The target, a DUF1292 domain-containing protein from Bacillaceae: MSKPLELDGAKVLVFTKNDTTKLLMVFEEEEGSPREVPITALAIAEYDNDDRFYLFLCDKDWEVQADYLFDSVEESMHFAAKEFGIFEKEWSV

The starting antibody Fv: VH: QVQLQESGPGLVAPSQSLSITCTVSGFSLRFFEVNWVRQPPGKGLEWLGMISGLDTTGYNSALKSRLSISKDNSKSQVFLKMNSLHTDDTARYYCARLKHRAMAYWGQGTTLTVSS VL: DIVLTQSPASLSASVGETVTITCRASGNIGISLAWYQQKQGKSPQLLVYSASRLADGVPSRFSGSGSGTQYSLKINSLQPEDFGSYYCQHSFNTPFTFGGGTKLEIK

Here is the predicted structure of the unmutated complex.
Amino acid sequence: MSKPLELDGAKVLVFTKNDTTKLLMVFEEEEGSPREVPITALAIAEYDNDDRFYLFLCDKDWEVQADYLFDSVEESMHFAAKEFGIFEKEWSV
Amino acid sequence: QVQLQESGPGLVAPSQSLSITCTVSGFSLRFFEVNWVRQPPGKGLEWLGMISGLDTTGYNSALKSRLSISKDNSKSQVFLKMNSLHTDDTARYYCARLKHRAMAYWGQGTTLTVSS
Amino acid sequence: DIVLTQSPASLSASVGETVTITCRASGNIGISLAWYQQKQGKSPQLLVYSASRLADGVPSRFSGSGSGTQYSLKINSLQPEDFGSYYCQHSFNTPFTFGGGTKLEIK
């Protein structure tokens, strides 16, 4: 399992396994034809000169499909636990 | 497919209020931020404000006393309200969805004319 | 509030030329800068996000660069369909702001 070092230009601080057998959610998106976009991993990342933290919702290829912005890593992890059932043990550095 | 469509009153008198609705499809407002942008005739783009998937809002500093953005996730609608209209509020009003911290999907816009 | 200053305000160029449009931020916005193209009578379209990443479907003759306070959009081998207006926009923090725009005319 390789660590994503950077996502969408932000430094990854912590991340989950990217496991296609454990879907966190599925976005439905149509560009030309209907397609599902499964979310299989989360990451928390920080941009240079920004003291806020992004929770990235990623697909199997670590492409960022959605994000949420929080004032702290703790708030990001709390949201991940509440919305996706992702708890402390599932985060890697 | 991701779509956004603005609908509004078209013509409004000065000092009245504006209410424009952005109806979205192909994505959930629970997860994606929507921004509002306007463009006066012959002029550039002006950011008005946003509402996030978590219901947080941000507003253009010069306009924030007159702006309110809200949404109804179940109806897939975002609402822009602006009070105390002036003739220089005449513009085309757009809603747009963020992806990668940029406005990746835009509505076609709706024109507001503020005139007596 | 971060102010974005675009230059030039207008530009004429021939098909096949390379042009560069610049955007300067009044404060450090890192890579949180996007570029949009707007053709006459149409909605804006995203060209570049995160300063240098091309949006889906954007031709590779477009490229963005920069970080901090200085950014550029470069169009190599200008095509007739490239005429229109170009805007930079930052998403570092609210309020977001747009640059004043650059009108590109093809001659």

HC and LC mark the antibody's heavy and light chains, each numbered sequentially, and residues without either label belong to the target. The site combined a hydrophobic patch (M25, F27, Y68, F70 and F79) with acidic loops around D8, E29 and D50. The HC covered the patch, while the LC lay across E6, D8 and the loop from Y47 to R52. All structures and binding outcomes here were computed, and none were measured.

## Mutant 1: LC N28F

LC N28, in CDR-L1, hydrogen-bonded to target N49. The prediction was that phenylalanine here would badly compromise binding. No reliable pose emerged to explain why, and the starting design was kept.

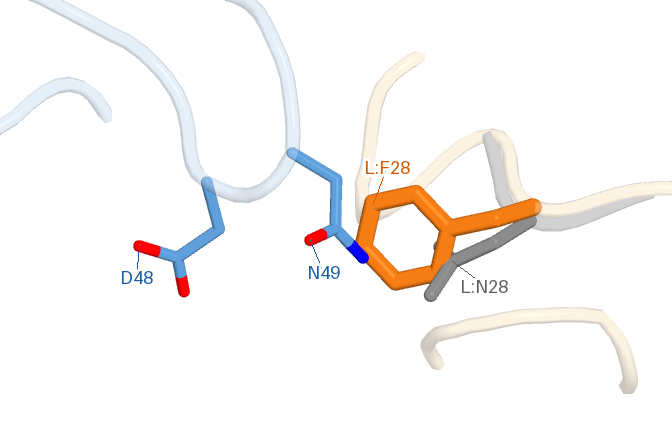
LC N28F overlaid on the earlier pose near target D48 and N49, with the old side chain gray, the new one orange and target residues blue. The close-ups each come from a single predicted structure, whose polar contacts are dashed; the text goes by what most predictions agree on, which may be fewer bonds.

## Mutant 2: HC G26S + LC N28F + LC S91T

HC G26 grazed target E28, LC N28 bonded to N49, and LC S91 had no lasting contact. When these edits were introduced together, predicted binding improved, making this the best design so far.

LC F28 rested against D48 and N49, HC S26 brushed E28 and E30, and LC T91 had no steady partner. LC I31 stopped packing against Y47, as did LC R53 against D8. Since LC N28F alone had fared poorly, one or both companions probably helped, though the contacts did not show how.

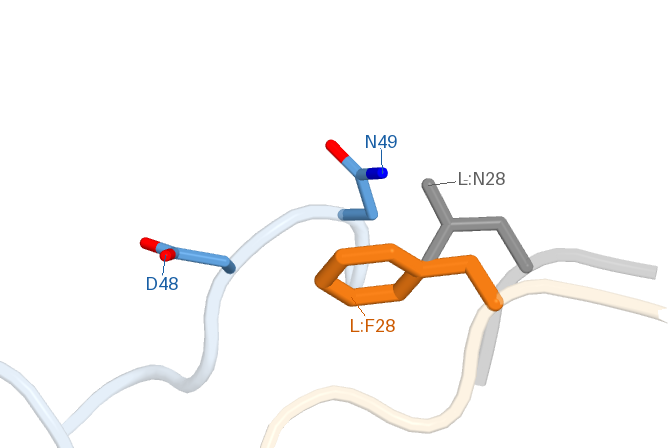
LC N28F beside target D48 and N49.

## Mutant 3: HC S26A + HC R30P + HC R101T

HC S26 skimmed target E28 and E30, HC R30 made a backbone hydrogen bond to Y68 and a salt bridge with E83, and HC R101 lay against Y54. The takeaway was a sharp deterioration in predicted binding.

The mutant could not be placed reliably. Proline lacks both a backbone NH and a charge, and threonine lacks arginine's reach, but no single edit could be blamed.

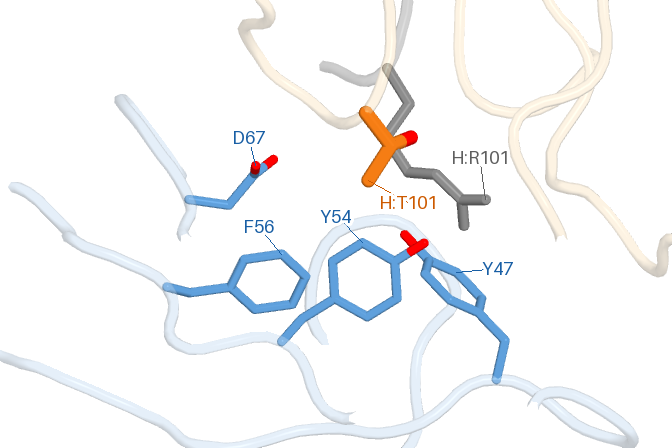
HC R101T among target Y47, Y54, F56 and D67.

## Mutant 4: HC R101Y + LC N93Y

HC R101 leaned on target Y54, and LC N93 only just reached R52. Put simply, the tyrosines were predicted to make the antibody stick far less tightly.

The pose was uncertain. Removing a positive charge over an acidic surface may have hurt, as may the bulk of either ring.

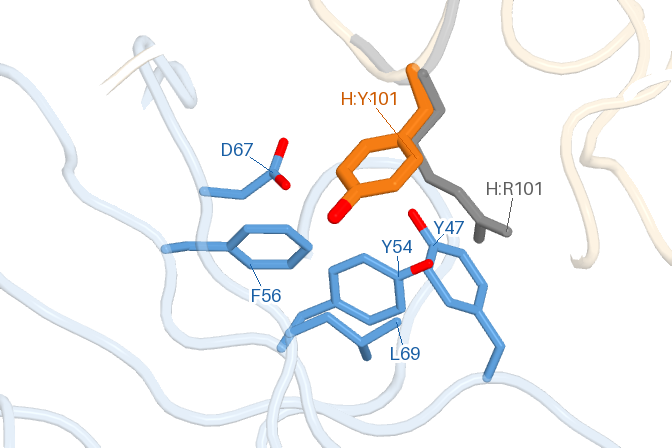
HC R101Y overlaid on the earlier pose near target Y47, Y54 and D67.

## Mutant 5: HC L54F

HC L54, in CDR-H2, nestled against target Y68, F70 and F79. Phenylalanine was modeled in its place and appeared to impair binding severely.

No dependable pose resulted. Both side chains are hydrophobic, so the likely problem was shape: a larger, rigid ring may not have fitted among these aromatics.

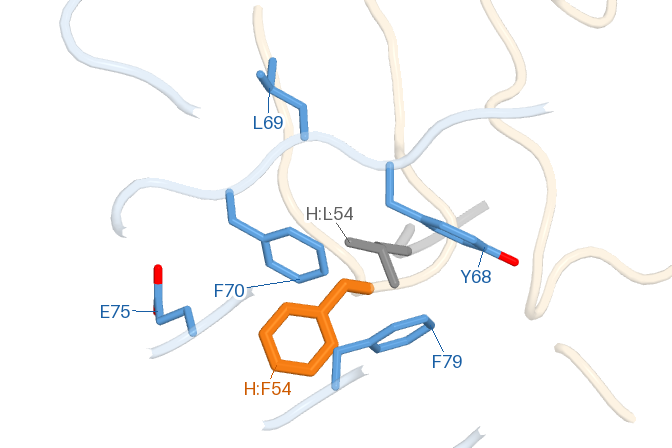
HC L54F beside target Y68, F70 and F79.

## Mutant 6: LC N93R

LC N93, in CDR-L3, made only glancing contact with target R52. With arginine introduced, predicted affinity rose, and the edit was carried forward.

LC R93 formed salt bridges with D50 and D51 and lay against R52. Reaching the aspartates apparently outweighed any repulsion from the target's arginine.

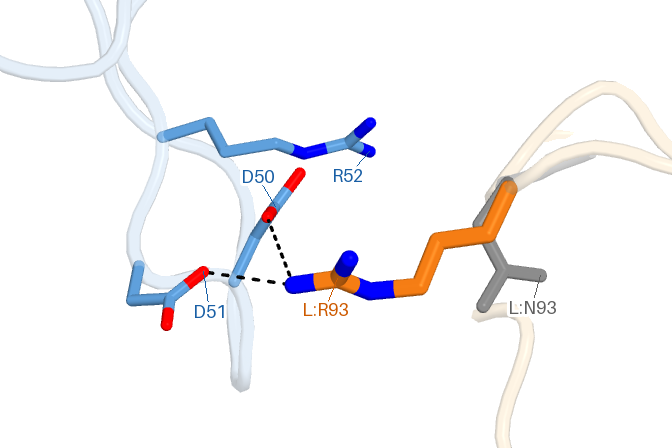
LC N93R with target D50, D51 and R52.

## Mutant 7: HC F31L + HC R101W

In the best design so far, HC F31 sat against target M25, F27 and Y68, while HC R101 touched Y54 and paired with D67. If made, these edits were expected to compromise binding greatly.

Without a trustworthy pose, the cause stayed open. Leucine may have underfilled the patch, and tryptophan could not form a salt bridge with D67. Every mutant replacing HC R101 had fared badly, although none changed it alone.

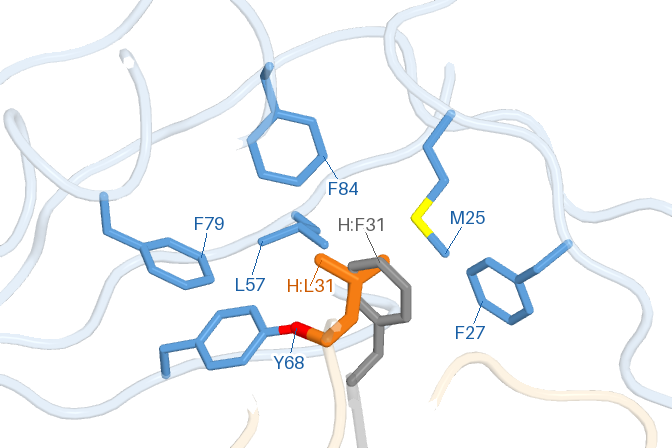
HC F31L among target M25, F27 and Y68.

## Mutant 8: HC F31Y + LC F28L

HC F31 covered target M25, F27 and Y68, and LC F28 covered D48 and N49. When both edits entered the best design so far, modeled binding declined.

HC Y31 kept the same partners, whereas LC L28 merely brushed N49. The lost packing was a plausible cause, but so was a hydroxyl in a hydrophobic patch.

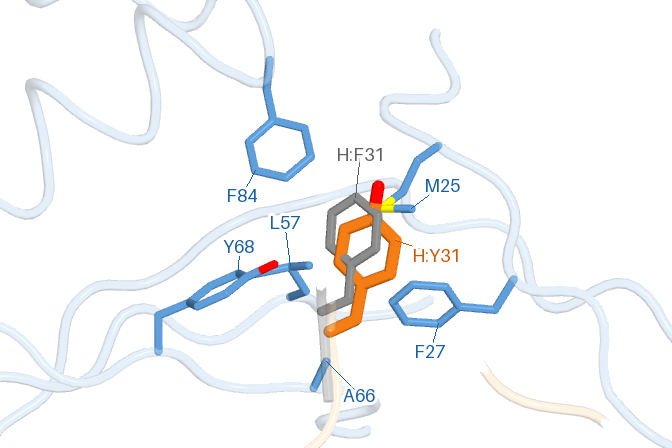
HC F31Y facing target M25, F27 and Y68.

## Mutant 9: HC K99L + LC R93N

HC K99 had a salt bridge with target E29 and a hydrogen bond to Q65, and LC R93 paired with D50 and D51. The computed takeaway was that binding deteriorated steeply.

HC L99 traded its polar bonds for packing against Q65 and A66, and LC N93 scarcely reached R52. Undoing mutant 6 probably explained part of the drop, with the loss of lysine's bonds adding to it.

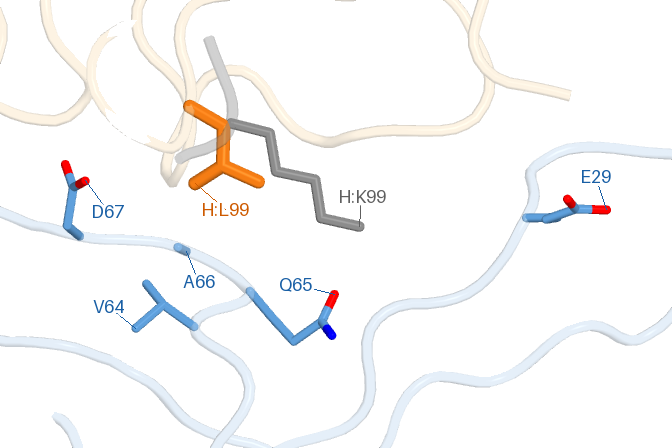
HC K99L near target E29, Q65 and A66.

## Mutant 10: LC S32K

LC S32, in CDR-L1, had no stable partner on the target. In short, lysine made the antibody stick less tightly in the prediction.

LC K32 nevertheless lay against Y47 and Y54 and formed a salt bridge with D50. These gains did not explain the result, though partly burying a charge may have cost more than they returned.

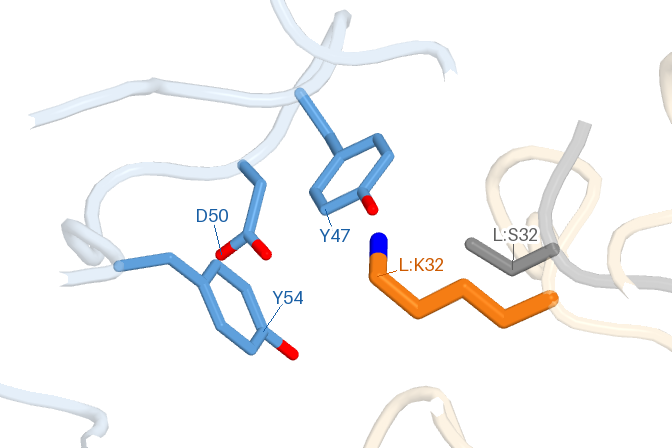
LC S32K with target Y47, D50 and Y54.

## Mutant 11: HC R30K + LC S32L

HC R30 bonded to target Y68 through the backbone and paired with E83, while LC S32 remained unengaged. The modeled pair appeared to enhance binding and became part of the best design so far.

HC K30 preserved arginine's interactions, and LC L32 settled against Y47. Elsewhere, HC K99 gained packing with Q65 and HC H100 with E63, and LC S50 hydrogen-bonded to the D8 backbone. An uncharged side chain beside Y47 was a plausible benefit, but neither edit was tested alone.

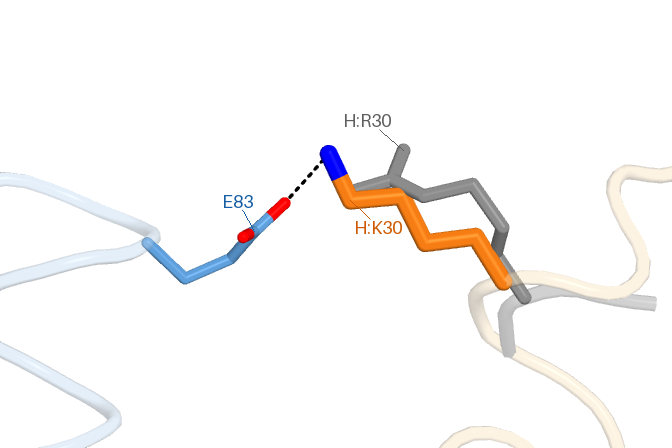
HC R30K beside target E83.

## Mutant 12: HC T57K + LC R53K

HC T57 had no persistent contact, while LC R53 formed a salt bridge with target E6 and rested on D8. With both lysines introduced, predicted affinity held roughly steady, and neither was kept.

HC K57 found no partner, and LC K53 reproduced arginine's contacts, suggesting that either positive side chain could serve there.

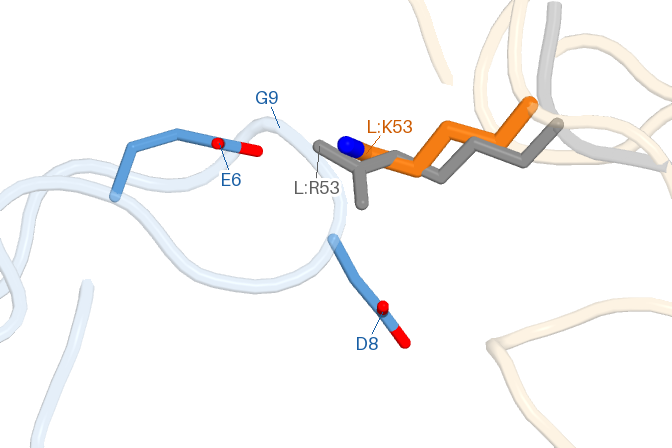
LC R53K near target E6, D8 and G9.

## Mutant 13: LC R53K + LC F96Y

LC R53 engaged target E6 and D8, and LC F96 made no regular contact. These edits, if made, were expected to leave binding essentially untouched, so the best design so far stood.

LC K53 again kept its partners, and LC Y96 gained none. HC Y105 lost its hydrogen bond to E29, apparently at little cost.

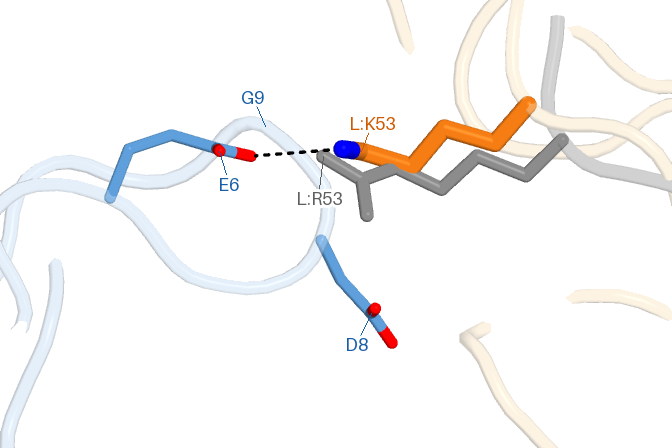
LC R53K alongside target E6, D8 and G9.

## Mutant 14: LC L32R + LC S50G

LC L32 pressed against target Y47, and LC S50 bonded to the D8 backbone. When the edits were introduced, computed binding declined sharply.

LC R32 still touched Y47 and gained a salt bridge with D50, but sat near the positive R52. LC G50 lost the hydrogen bond. Either could have hurt, although mutant 10 also suggested that positive charge suited LC position 32 poorly.

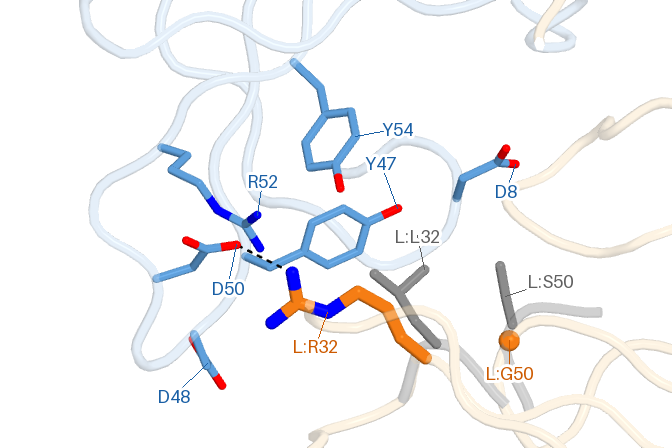
LC L32R + LC S50G with target D8, Y47, D50 and R52.

## Mutant 15: HC S26G + LC R93S

HC S26 lightly touched target E28, and LC R93 engaged D50, D51 and R52. The takeaway was much weaker predicted binding.

HC G26 grazed R35, LC S93 had no steady partner, and HC R97 lost a salt bridge with E29. The missing charge pairs were the likeliest cause, though glycine's flexibility may have contributed.

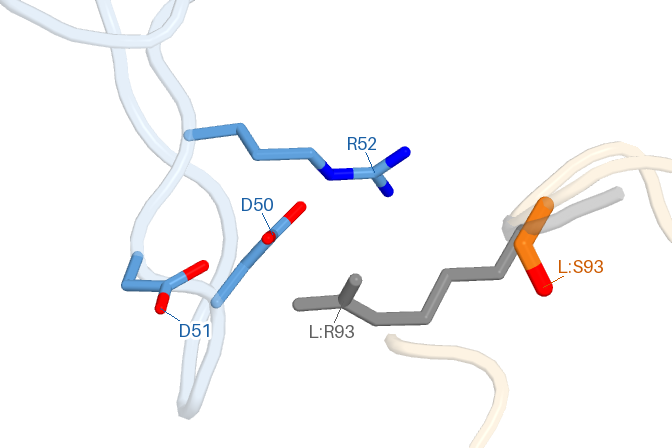
LC R93S beside target D50, D51 and R52.

## What the predictions favored

The best design overall was mutant 11, predicted to bind far better than the start. It carried HC G26S + HC R30K + LC N28F + LC S32L + LC S91T + LC N93R.

Its sequence: VH: QVQLQESGPGLVAPSQSLSITCTVSSFSLKFFEVNWVRQPPGKGLEWLGMISGLDTTGYNSALKSRLSISKDNSKSQVFLKMNSLHTDDTARYYCARLKHRAMAYWGQGTTLTVSS VL: DIVLTQSPASLSASVGETVTITCRASGFIGILLAWYQQKQGKSPQLLVYSASRLADGVPSRFSGSGSGTQYSLKINSLQPEDFGSYYCQHTFRTPFTFGGGTKLEIK

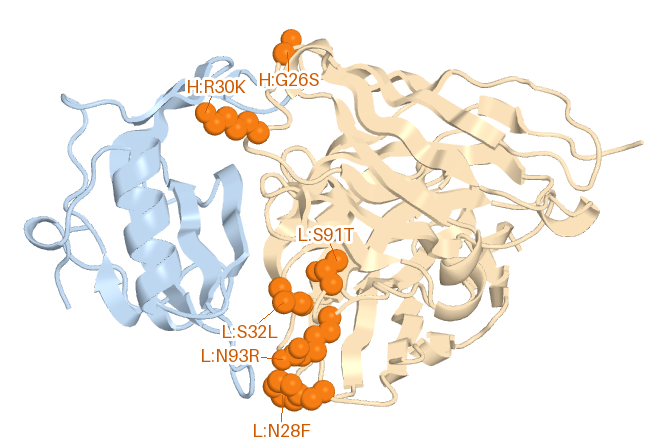
The final complex, with the target pale blue, the antibody pale orange and side chains changed from the start as orange spheres.

The predictions favored a hydrophobic core edged with well-placed positive charges. HC F31, HC F32 and HC L54 covered the target's hydrophobic patch, with leucine strongly preferred over phenylalanine at HC position 54. LC L32 met Y47, and LC F28 met D48 and N49, though that ring was favored only alongside HC G26S + LC S91T.

Among the charges, LC R93 facing D50 and D51 had the clearest support. HC K30 paired with E83, HC R97 and HC K99 with E29, and HC R101 with D67, while either arginine or lysine at LC position 53 served E6. HC H100 and LC S50 supplied hydrogen bonds to D8.

The predictions disfavored mutants that stripped away these charge pairs, enlarged HC L54 or put a positive charge at LC position 32. Even on this acidic target, the side chain beside Y47 appeared best left hydrophobic.